Design review: a helical minibinder for ribosomal protein bL25

A histidine on a loop is the landmark of this site on bL25, a large ribosomal subunit protein from Hyphomicrobiales. The starting binder, 80 residues in three helices, meets it with side chains from its first and third helices. It also reaches a patch of nonpolar side chains and the target's acidic C-terminal region. All structures here are computed, as is every verdict on whether a change helps, harms or preserves binding; nothing was measured.

Target sequence: MSESYTVKAELREKVGKGAARYLRRNNMVPAVIYGDKQDALPIAVPYKETFLKLHAGGFLTTVITIDVGGKQIKVLPKDYQLDVVKDTLTHVDYLRVSDRTLVTVRIPVHFENEDAAPGIKAKNGTLNVVHHDIEVHCPAEAIPEGFTLDASKLDMGDALHASDLKLPKGVSLSTDEDFVIATIVPPMSEEADEAEAGEAEDTEEK

Starting binder: SKRFEEKIYRELNLLRRLIYRVKTRKSLKYARLARRIKRKIKKELYYGTKDREFARRVYDQVYANIYELNKYVKKIRRQQ

Predicted structure:
């Protein structure tokens, strides 16, 4: 999911009708490479490839290589513009990184063995997630793909905390606080959940 | 605002619960409901906040959840 890859990009030297026509014709999205005390480098990247990577998860946590005219530049995607109504990607910002670059990223949290937890299995409780991702500082070469926490020992009212995370070497949390990541809470009504989800405004699928 | 963010996180937990039920009960009803909540969250982020960093963070979580949902749905349909 978070495997590094290489993107072939084209240098953008001009703006205007010709540049826009070229991007439209070649199914490309405008982007910029910045940072490392160098001038911003406007480029274009393949739309379809980038859109698919964005929707696979881990886009903002995967260091990649951009090949621009044979020059390979190591970058971390830091930002993007998405038209949520049309679900189209319109721009991407890439930060130049090196092995020594410290980055701040948010790492997703996953939970294992929920159905074995006494609070869930025996008492019909629900895992309530307070922090779905965790902000960390780490070298660009050592960005975690995700954190996994074992819920198997949690009973009603128990919690998983920041101190329960298994941090890889070189990775630190952005805060010293031992914050709550998830708790086991009393059962959630299936009828209430269905009603709330059923009341959600919907787009016709015709 | 902090109230808006709390609403979004509550809805993310609902999304997570619905997907858990797809996994454990093999029920495509809950998959439909999960997709409705996904659309609700996306619409709320688009219209309800100017905090683009928060919105992108939530979009990433939503997309990751839907990716997992799609895997479960494919598995269920193959077994039917």
């Amino acid at each position: 999911m978070s495997e590094s890859y290489t993107v072939k990009a084209e240098l953008r030297e001009k703006v205007g009708k010709g540049a826009a026509r070229y991007l439209r014709r070649n199914n490309m999205v405008p982007a910029v490479i910045y940072g490392d005390k160098q001038d911003a480098l406007p480029i274009a990247v393949p739309y379809k490839e980038t859109f698919l990577k964005l929707h696979a998860g881990g886009f903002l946590t995967t260091v990649i290589t951009i090949d621009v005219g044979g020059k390979q530049i190591k970058v971390l995607p830091k930002d993007y513009q998405l038209d949520v109504v049309k679900d189209t990607l319109t721009h991407v910002d890439y930060l130049r990184v090196s092995d020594r670059t410290l980055v701040t990223v948010r790492i997703p949290v996953h939970f294992e063995n929920e159905d074995a937890a006494p609070g869930i299995k025996a008492k019909n409780g629900t895992l309530n997630v307070v922090h779905h991702d965790i902000e960390v500082h780490c070298p660009a070469e050592a960005i975690p793909e995700g954190f996994t926490l074992d819920a198997s020992k949690l009973d009603m009212g128990d919690a998983l905390h920041a101190s329960d995370l298994k941090l890889p070497k070189g990775v630190s949390l952005s805060t010293d606080e031992d914050f709550v990541i998830a708790t086991i809470v009393p059962p959630m009504s299936e009828e209430a959940d269905e009603a709330e989800a059923g009341e959600a405004e919907d787009t016709e699928e015709k | 605002s902090k109230r808006f963010e709390e609403k979004i996180y509550r809805e993310l937990n609902l999304l997570r619960r619905l997907i858990y039920r797809v996994k454990t009960r093999k029920s495509l009803k809950y998959a439909r409901l999960a997709r409705r909540i996904k659309r609700k969250i996306k619409k709320e982020l688009y219209y309800g906040t100017k905090d683009r960093e928060f919105a992108r963070r939530v979009y990433d979580q939503v997309y990751a959840n839907i990716y997992e949902l799609n895997k479960y749905v494919k598995k269920i349909r193959r077994q039917q």

Each trial alters the working design, the best binder so far, and is compared with it.

Trial 1. K43R leaves predicted binding about the same. Lys43, on the binder's second helix, has no steady partner, and arginine only grazes the target's Val84 and Glu204. The starting sequence remains the working design.

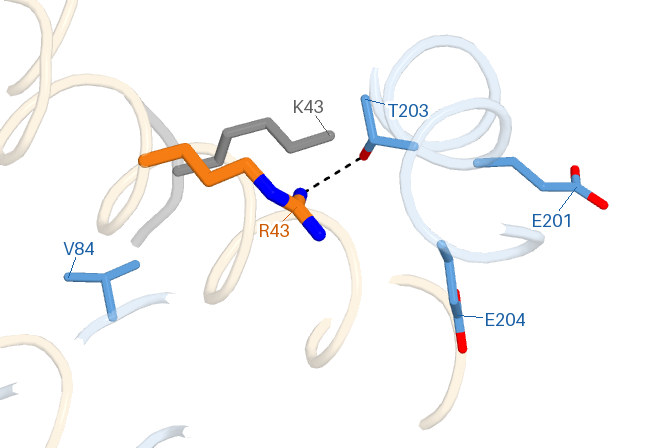
K43R near the target's Val84, Glu201 and Glu204, with the old side chain gray, the new one orange and target residues blue. Only one of the repeated predictions is pictured each time, with dashes for its possible hydrogen bonds; the discussion ignores those that don't recur across predictions.

Trial 2. A64M is predicted to boost binding. Ala64, on the third helix, makes no lasting contact, whereas methionine reaches the target's Gly57 and Pro108, probably filling space that alanine leaves empty. Nearby, the binder's Tyr59 settles against the target's Tyr80 and its Gln61 hydrogen-bonds to the backbone of the target's His132, though the second helix loses some packing. Met64 is carried forward.

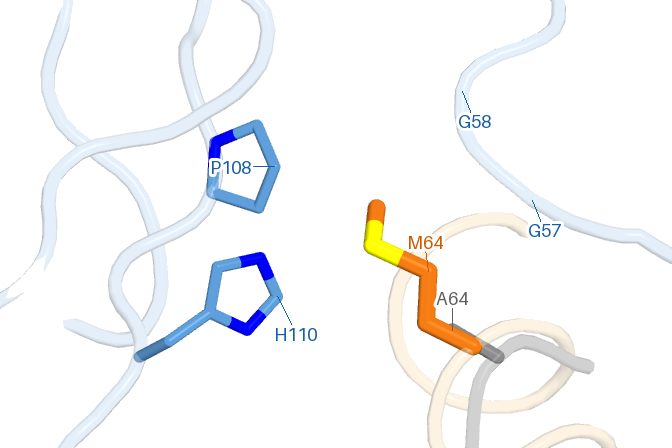
A64M beside the target's Gly57, Gly58 and Pro108.

Trial 3. With R21V+I37M, predicted binding is weaker. Arg21, on the first helix, lies against the target's Glu190 and forms a salt bridge with its Asp193; the short valine holds neither. Met37, on the second helix, rests on the target's Ala197 just as isoleucine does. The loss at position 21 is the likelier cause, though the changes are not separated, and both are dropped.

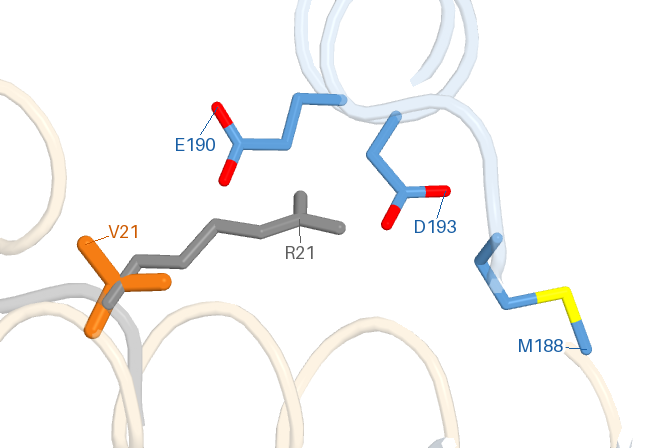
R21V with the target's Met188, Glu190 and Asp193.

Trial 4. R56I+Y63F makes the design more likely to bind, by the model. Both sit on the third helix. Ile56 gives up arginine's salt bridge to the target's Asp79 but still lies against that residue and Tyr80, adding contact with Leu60 and a backbone hydrogen bond to Tyr80. Phe63 keeps tyrosine's contacts with the target's Leu54 and His55 and also meets Tyr80 and Leu82. This patch seems to favor nonpolar packing, although neither change can be credited alone. Both enter the working design.

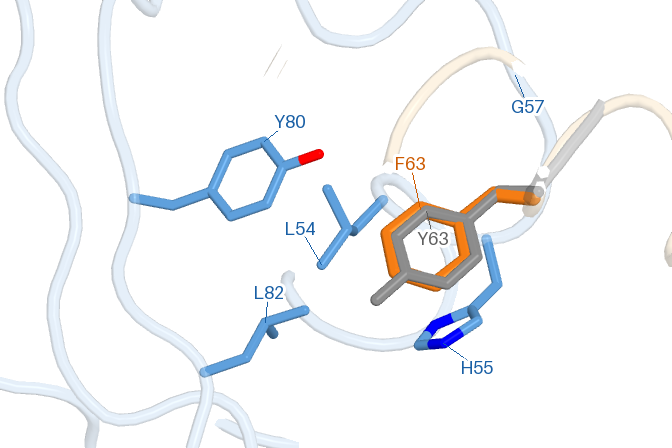
Y63F among the target's Leu54, His55, Tyr80 and Leu82.

Trial 5. K43R, on this new background, is predicted to be tolerated without benefit. The binder's Lys43 now forms a salt bridge with the target's Glu201, while arginine just brushes Val84, Glu201 and Thr203. The bridge appears dispensable, and lysine stays.

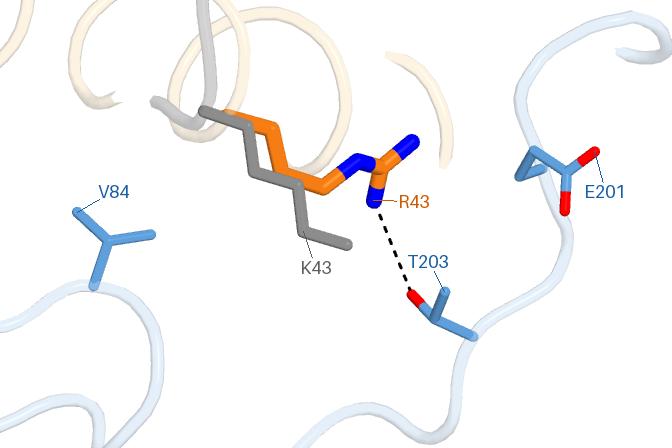
K43R near the target's Val84, Glu201 and Thr203.

Trial 6. K43R+G48K makes little difference to predicted binding. Arg43 again trades the bridge to the target's Glu201 for glancing contact. Position 48, also on the second helix, has no regular partner as glycine or lysine, so the added charge has no evident use. Neither change is kept.

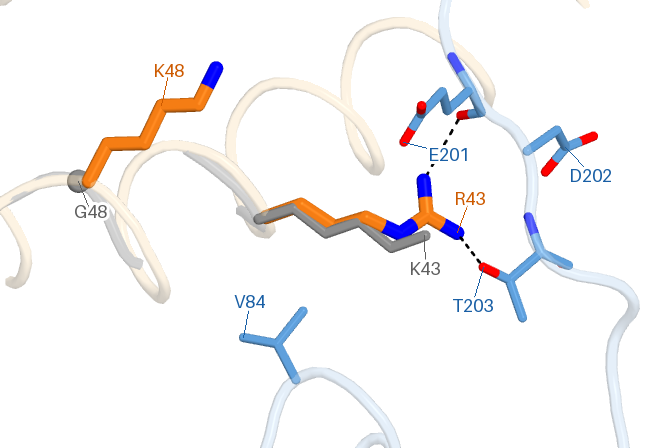
K43R+G48K, with the target's Val84, Glu201 and Thr203.

Trial 7. R16E+K42Y is predicted to be severely damaging. In the working design, Arg16 on the first helix forms a salt bridge with the target's Glu114 and lies against Val129, while Lys42 on the second touches the target's Val84 and pairs with Asp87. The variant cannot be placed reliably, so its contacts are unknown. Glutamate may be repelled by Glu114, but the tyrosine could also contribute. Both are discarded.

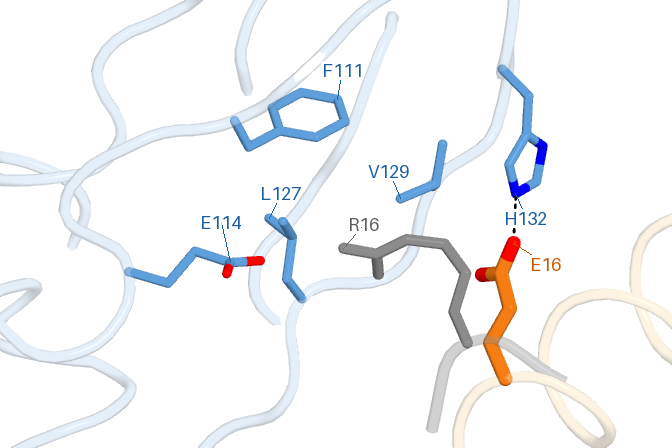
R16E with the target's Glu114, Val129 and His132.

Trial 8. R52K+I56R+Y67R, all on the third helix, is predicted to diminish binding. Arg52 pairs with the target's Asp79, hydrogen-bonds to the Tyr80 backbone and lies against Gln81; lysine keeps only faint contact. Arg56 bridges to the target's Asp79 and bonds to the Lys78 backbone, but loses isoleucine's packing on Leu60 and Tyr80. Arg67 stays on the target's Ala56, as tyrosine does, and adds a hydrogen bond to its backbone. The new polar contacts apparently fail to repay the losses, and the working design stands.

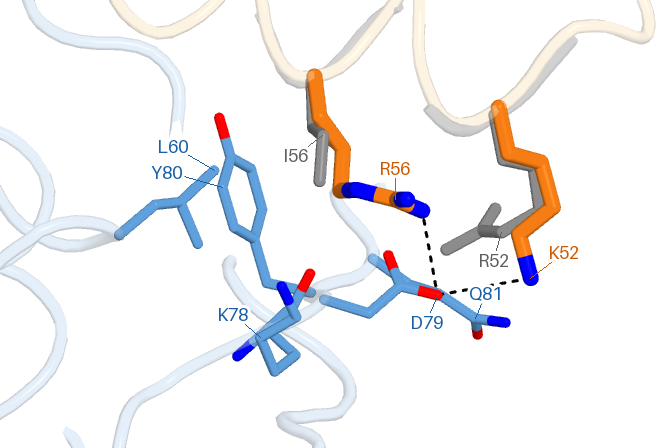
I56R+R52K beside the target's Leu60, Asp79, Tyr80 and Gln81.

Trial 9. Under R16E+I56R, predicted binding is far weaker. Glu16 loses arginine's contacts with the target's Glu114 and Val129 and hydrogen-bonds to His132 instead. Arg56 pairs with the target's Asp79 but leaves Leu60, and the binder's Tyr59 comes away from the target's Leu82. R16E is common to this large drop and that of trial 7, which casts suspicion on the charge reversal without isolating it. Neither change is retained.

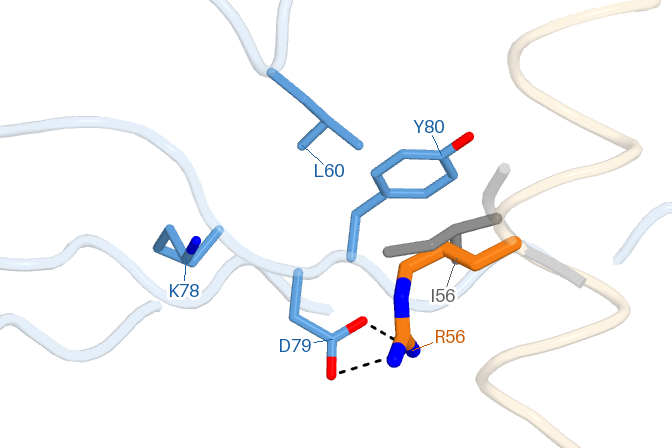
I56R with the target's Leu60, Asp79 and Tyr80.

Trial 10. K42R+D60P leaves the design much less likely to bind, by the model. Arg42 preserves the salt bridge to the target's Asp87 but slips off Val84. Position 60 only skims the target, as aspartate or proline. Proline, however, lacks a backbone NH and may distort the third helix, which would fit the binder's Ile56 and Tyr59 losing the target's Leu60 and Leu82, respectively. The pair is set aside.

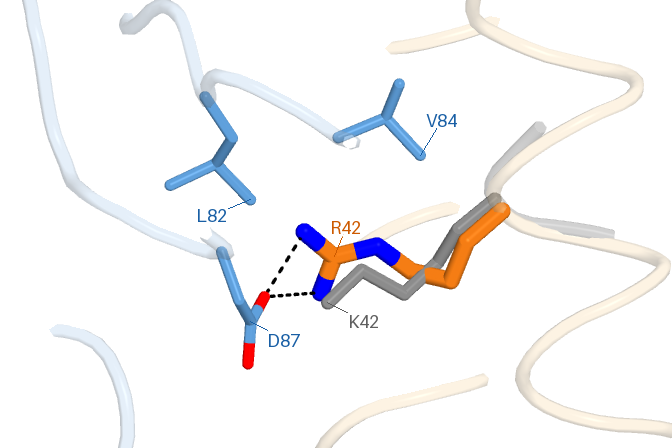
K42R near the target's Leu82, Val84 and Asp87.

Trial 11. Y20F+K42M+Q61I is predicted to be advantageous. Phe20, on the first helix, packs against the target's Glu114, Asp115 and Ile120, which tyrosine only grazes. Met42 retains the target's Val84 without the bridge to Asp87, and Ile61 stays on the target's His132 without glutamine's backbone hydrogen bond. Elsewhere, the binder's Arg36 replaces Lys43 as partner to the target's Glu201. Each change makes a side chain less polar, which may suit close packing, but their shares are unknown. All three are carried forward.

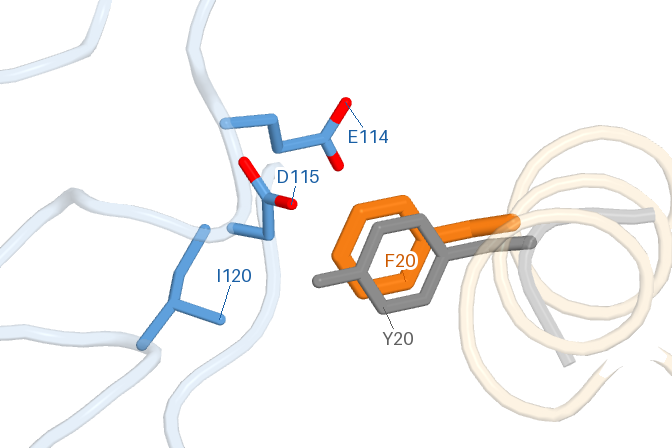
Y20F against the target's Glu114, Asp115 and Ile120.

Trial 12. R21Y+E68K is predicted to preserve binding. Tyr21 lies against the target's Glu190 and Asp193 as arginine does, with a hydrogen bond to Asp193 replacing the salt bridge. Position 68, on the third helix, finds no steady partner with either charge. Set beside the valine of trial 3, this suggests that position 21 needs reach and a hydrogen-bond donor more than a charge. The working design is unchanged.

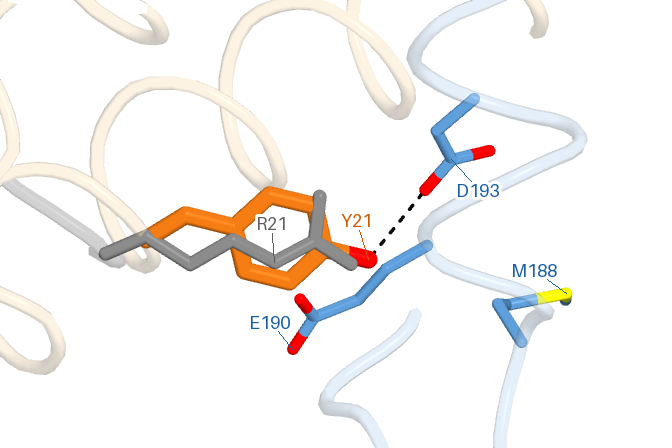
R21Y with the target's Met188, Glu190 and Asp193.

Trial 13. Y67R alone has no clear effect on predicted binding. Tyrosine rests on the target's Ala56, while arginine scarcely reaches it. That contact seems to matter little, which points to positions 52 and 56 as the likelier sources of the decline in trial 8. Tyr67 stays.

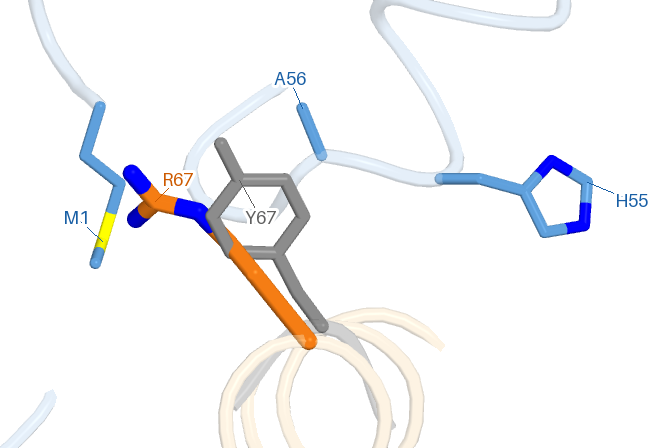
Y67R near the target's His55 and Ala56.

Trial 14. K29N is predicted to be tolerated. Lys29, on the second helix, forms a salt bridge with the target's Glu194, and asparagine makes no lasting contact. Small gains elsewhere, including the binder's Tyr46 and Tyr47 touching the target's Val85, may compensate, or the bridge may be worth little. The change is not adopted.

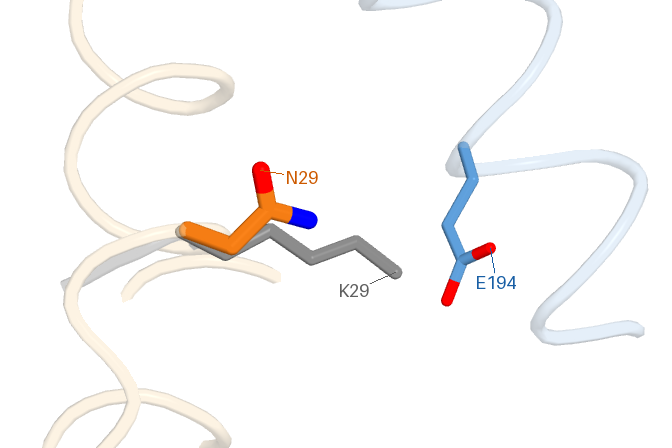
K29N beside the target's Glu194.

Trial 15. I37D is predicted to diminish binding sharply. The binder's Ile37 packs against the target's Ala197, and with aspartate no reliable arrangement of the complex emerges. A negative charge probably fits poorly on this small nonpolar spot amid the target's glutamates, and aspartate may also weaken the binder's helix. Isoleucine is retained.

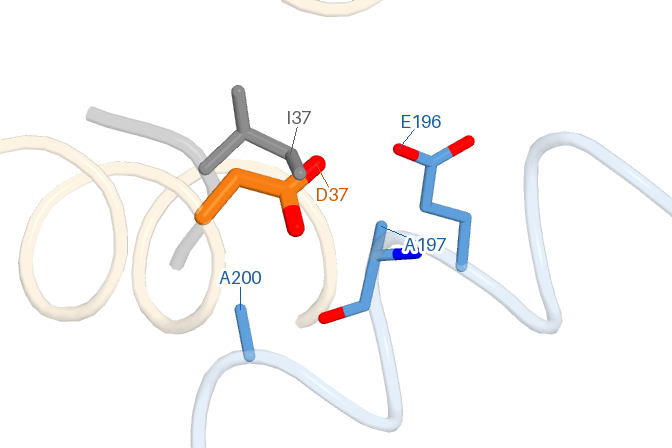
I37D, laid onto the earlier design's pose, near the target's Glu196, Ala197 and Ala200.

Trial 16. With Y46H, predicted binding is essentially level. Tyr46, on the second helix, lies against the target's Asp83 and Val84. Histidine keeps only Val84, which the binder's Met42 and Tyr59 no longer touch. The contacts do not explain why these losses cost so little. Tyrosine stays.

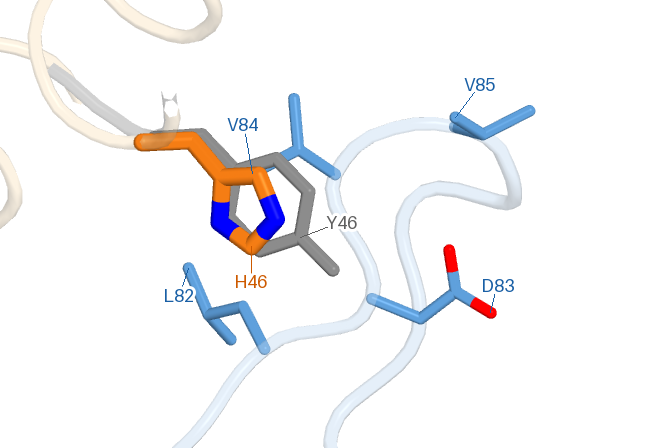
Y46H with the target's Asp83, Val84 and Val85.

The best design is the one from trial 11. It carries Y20F+K42M+R56I+Q61I+Y63F+A64M, and its predicted binding is far stronger than the starting binder's, with a confidently modelled interface.

Final binder: SKRFEEKIYRELNLLRRLIFRVKTRKSLKYARLARRIKRKIMKELYYGTKDREFAIRVYDIVFMNIYELNKYVKKIRRQQ

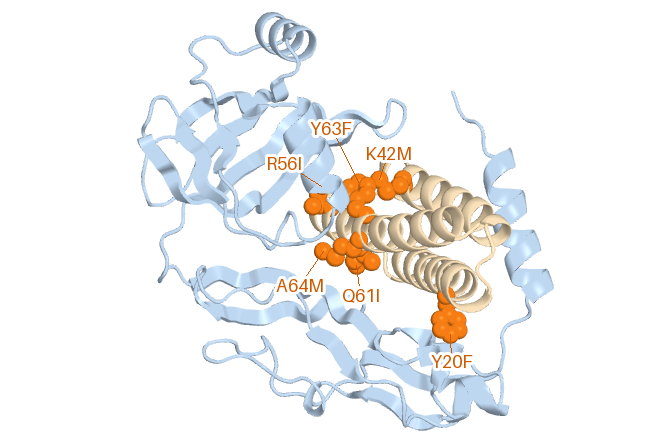
The whole final complex, with the target pale blue, the binder pale orange and side chains that differ from the start as orange spheres.

The predictions favor a nonpolar face on the binder's third helix: Ile56 against the target's Leu60 and Tyr80, Phe63 against its Leu54, His55, Tyr80 and Leu82, Ile61 on its His132, and Met64 reaching its Pro108. On the other helices they favor Phe20 by the target's Ile120, Met42 on its Val84 and nonpolar Ile37 on its Ala197. Among the gains, only Met64 is established by a lone change.

Around that packing, the model favors long side chains that complement the target's acids: Arg16 for Glu114, Arg52 for Asp79, and arginine or tyrosine at position 21 for Asp193. The binder's Arg10, Arg17, Arg25 and Arg36 also pair with the acidic C-terminal region but are untested. Positions 29, 43, 46, 48, 67 and 68 accept the substitutions tried, with no predicted gain.

The clearest thing to avoid is aspartate at binder position 37. On evidence from combined changes, the predictions also disfavor glutamate at 16, proline at 60, a short side chain at 21, and trading the packing of Ile56 and the contacts of Arg52 for a salt bridge from position 56.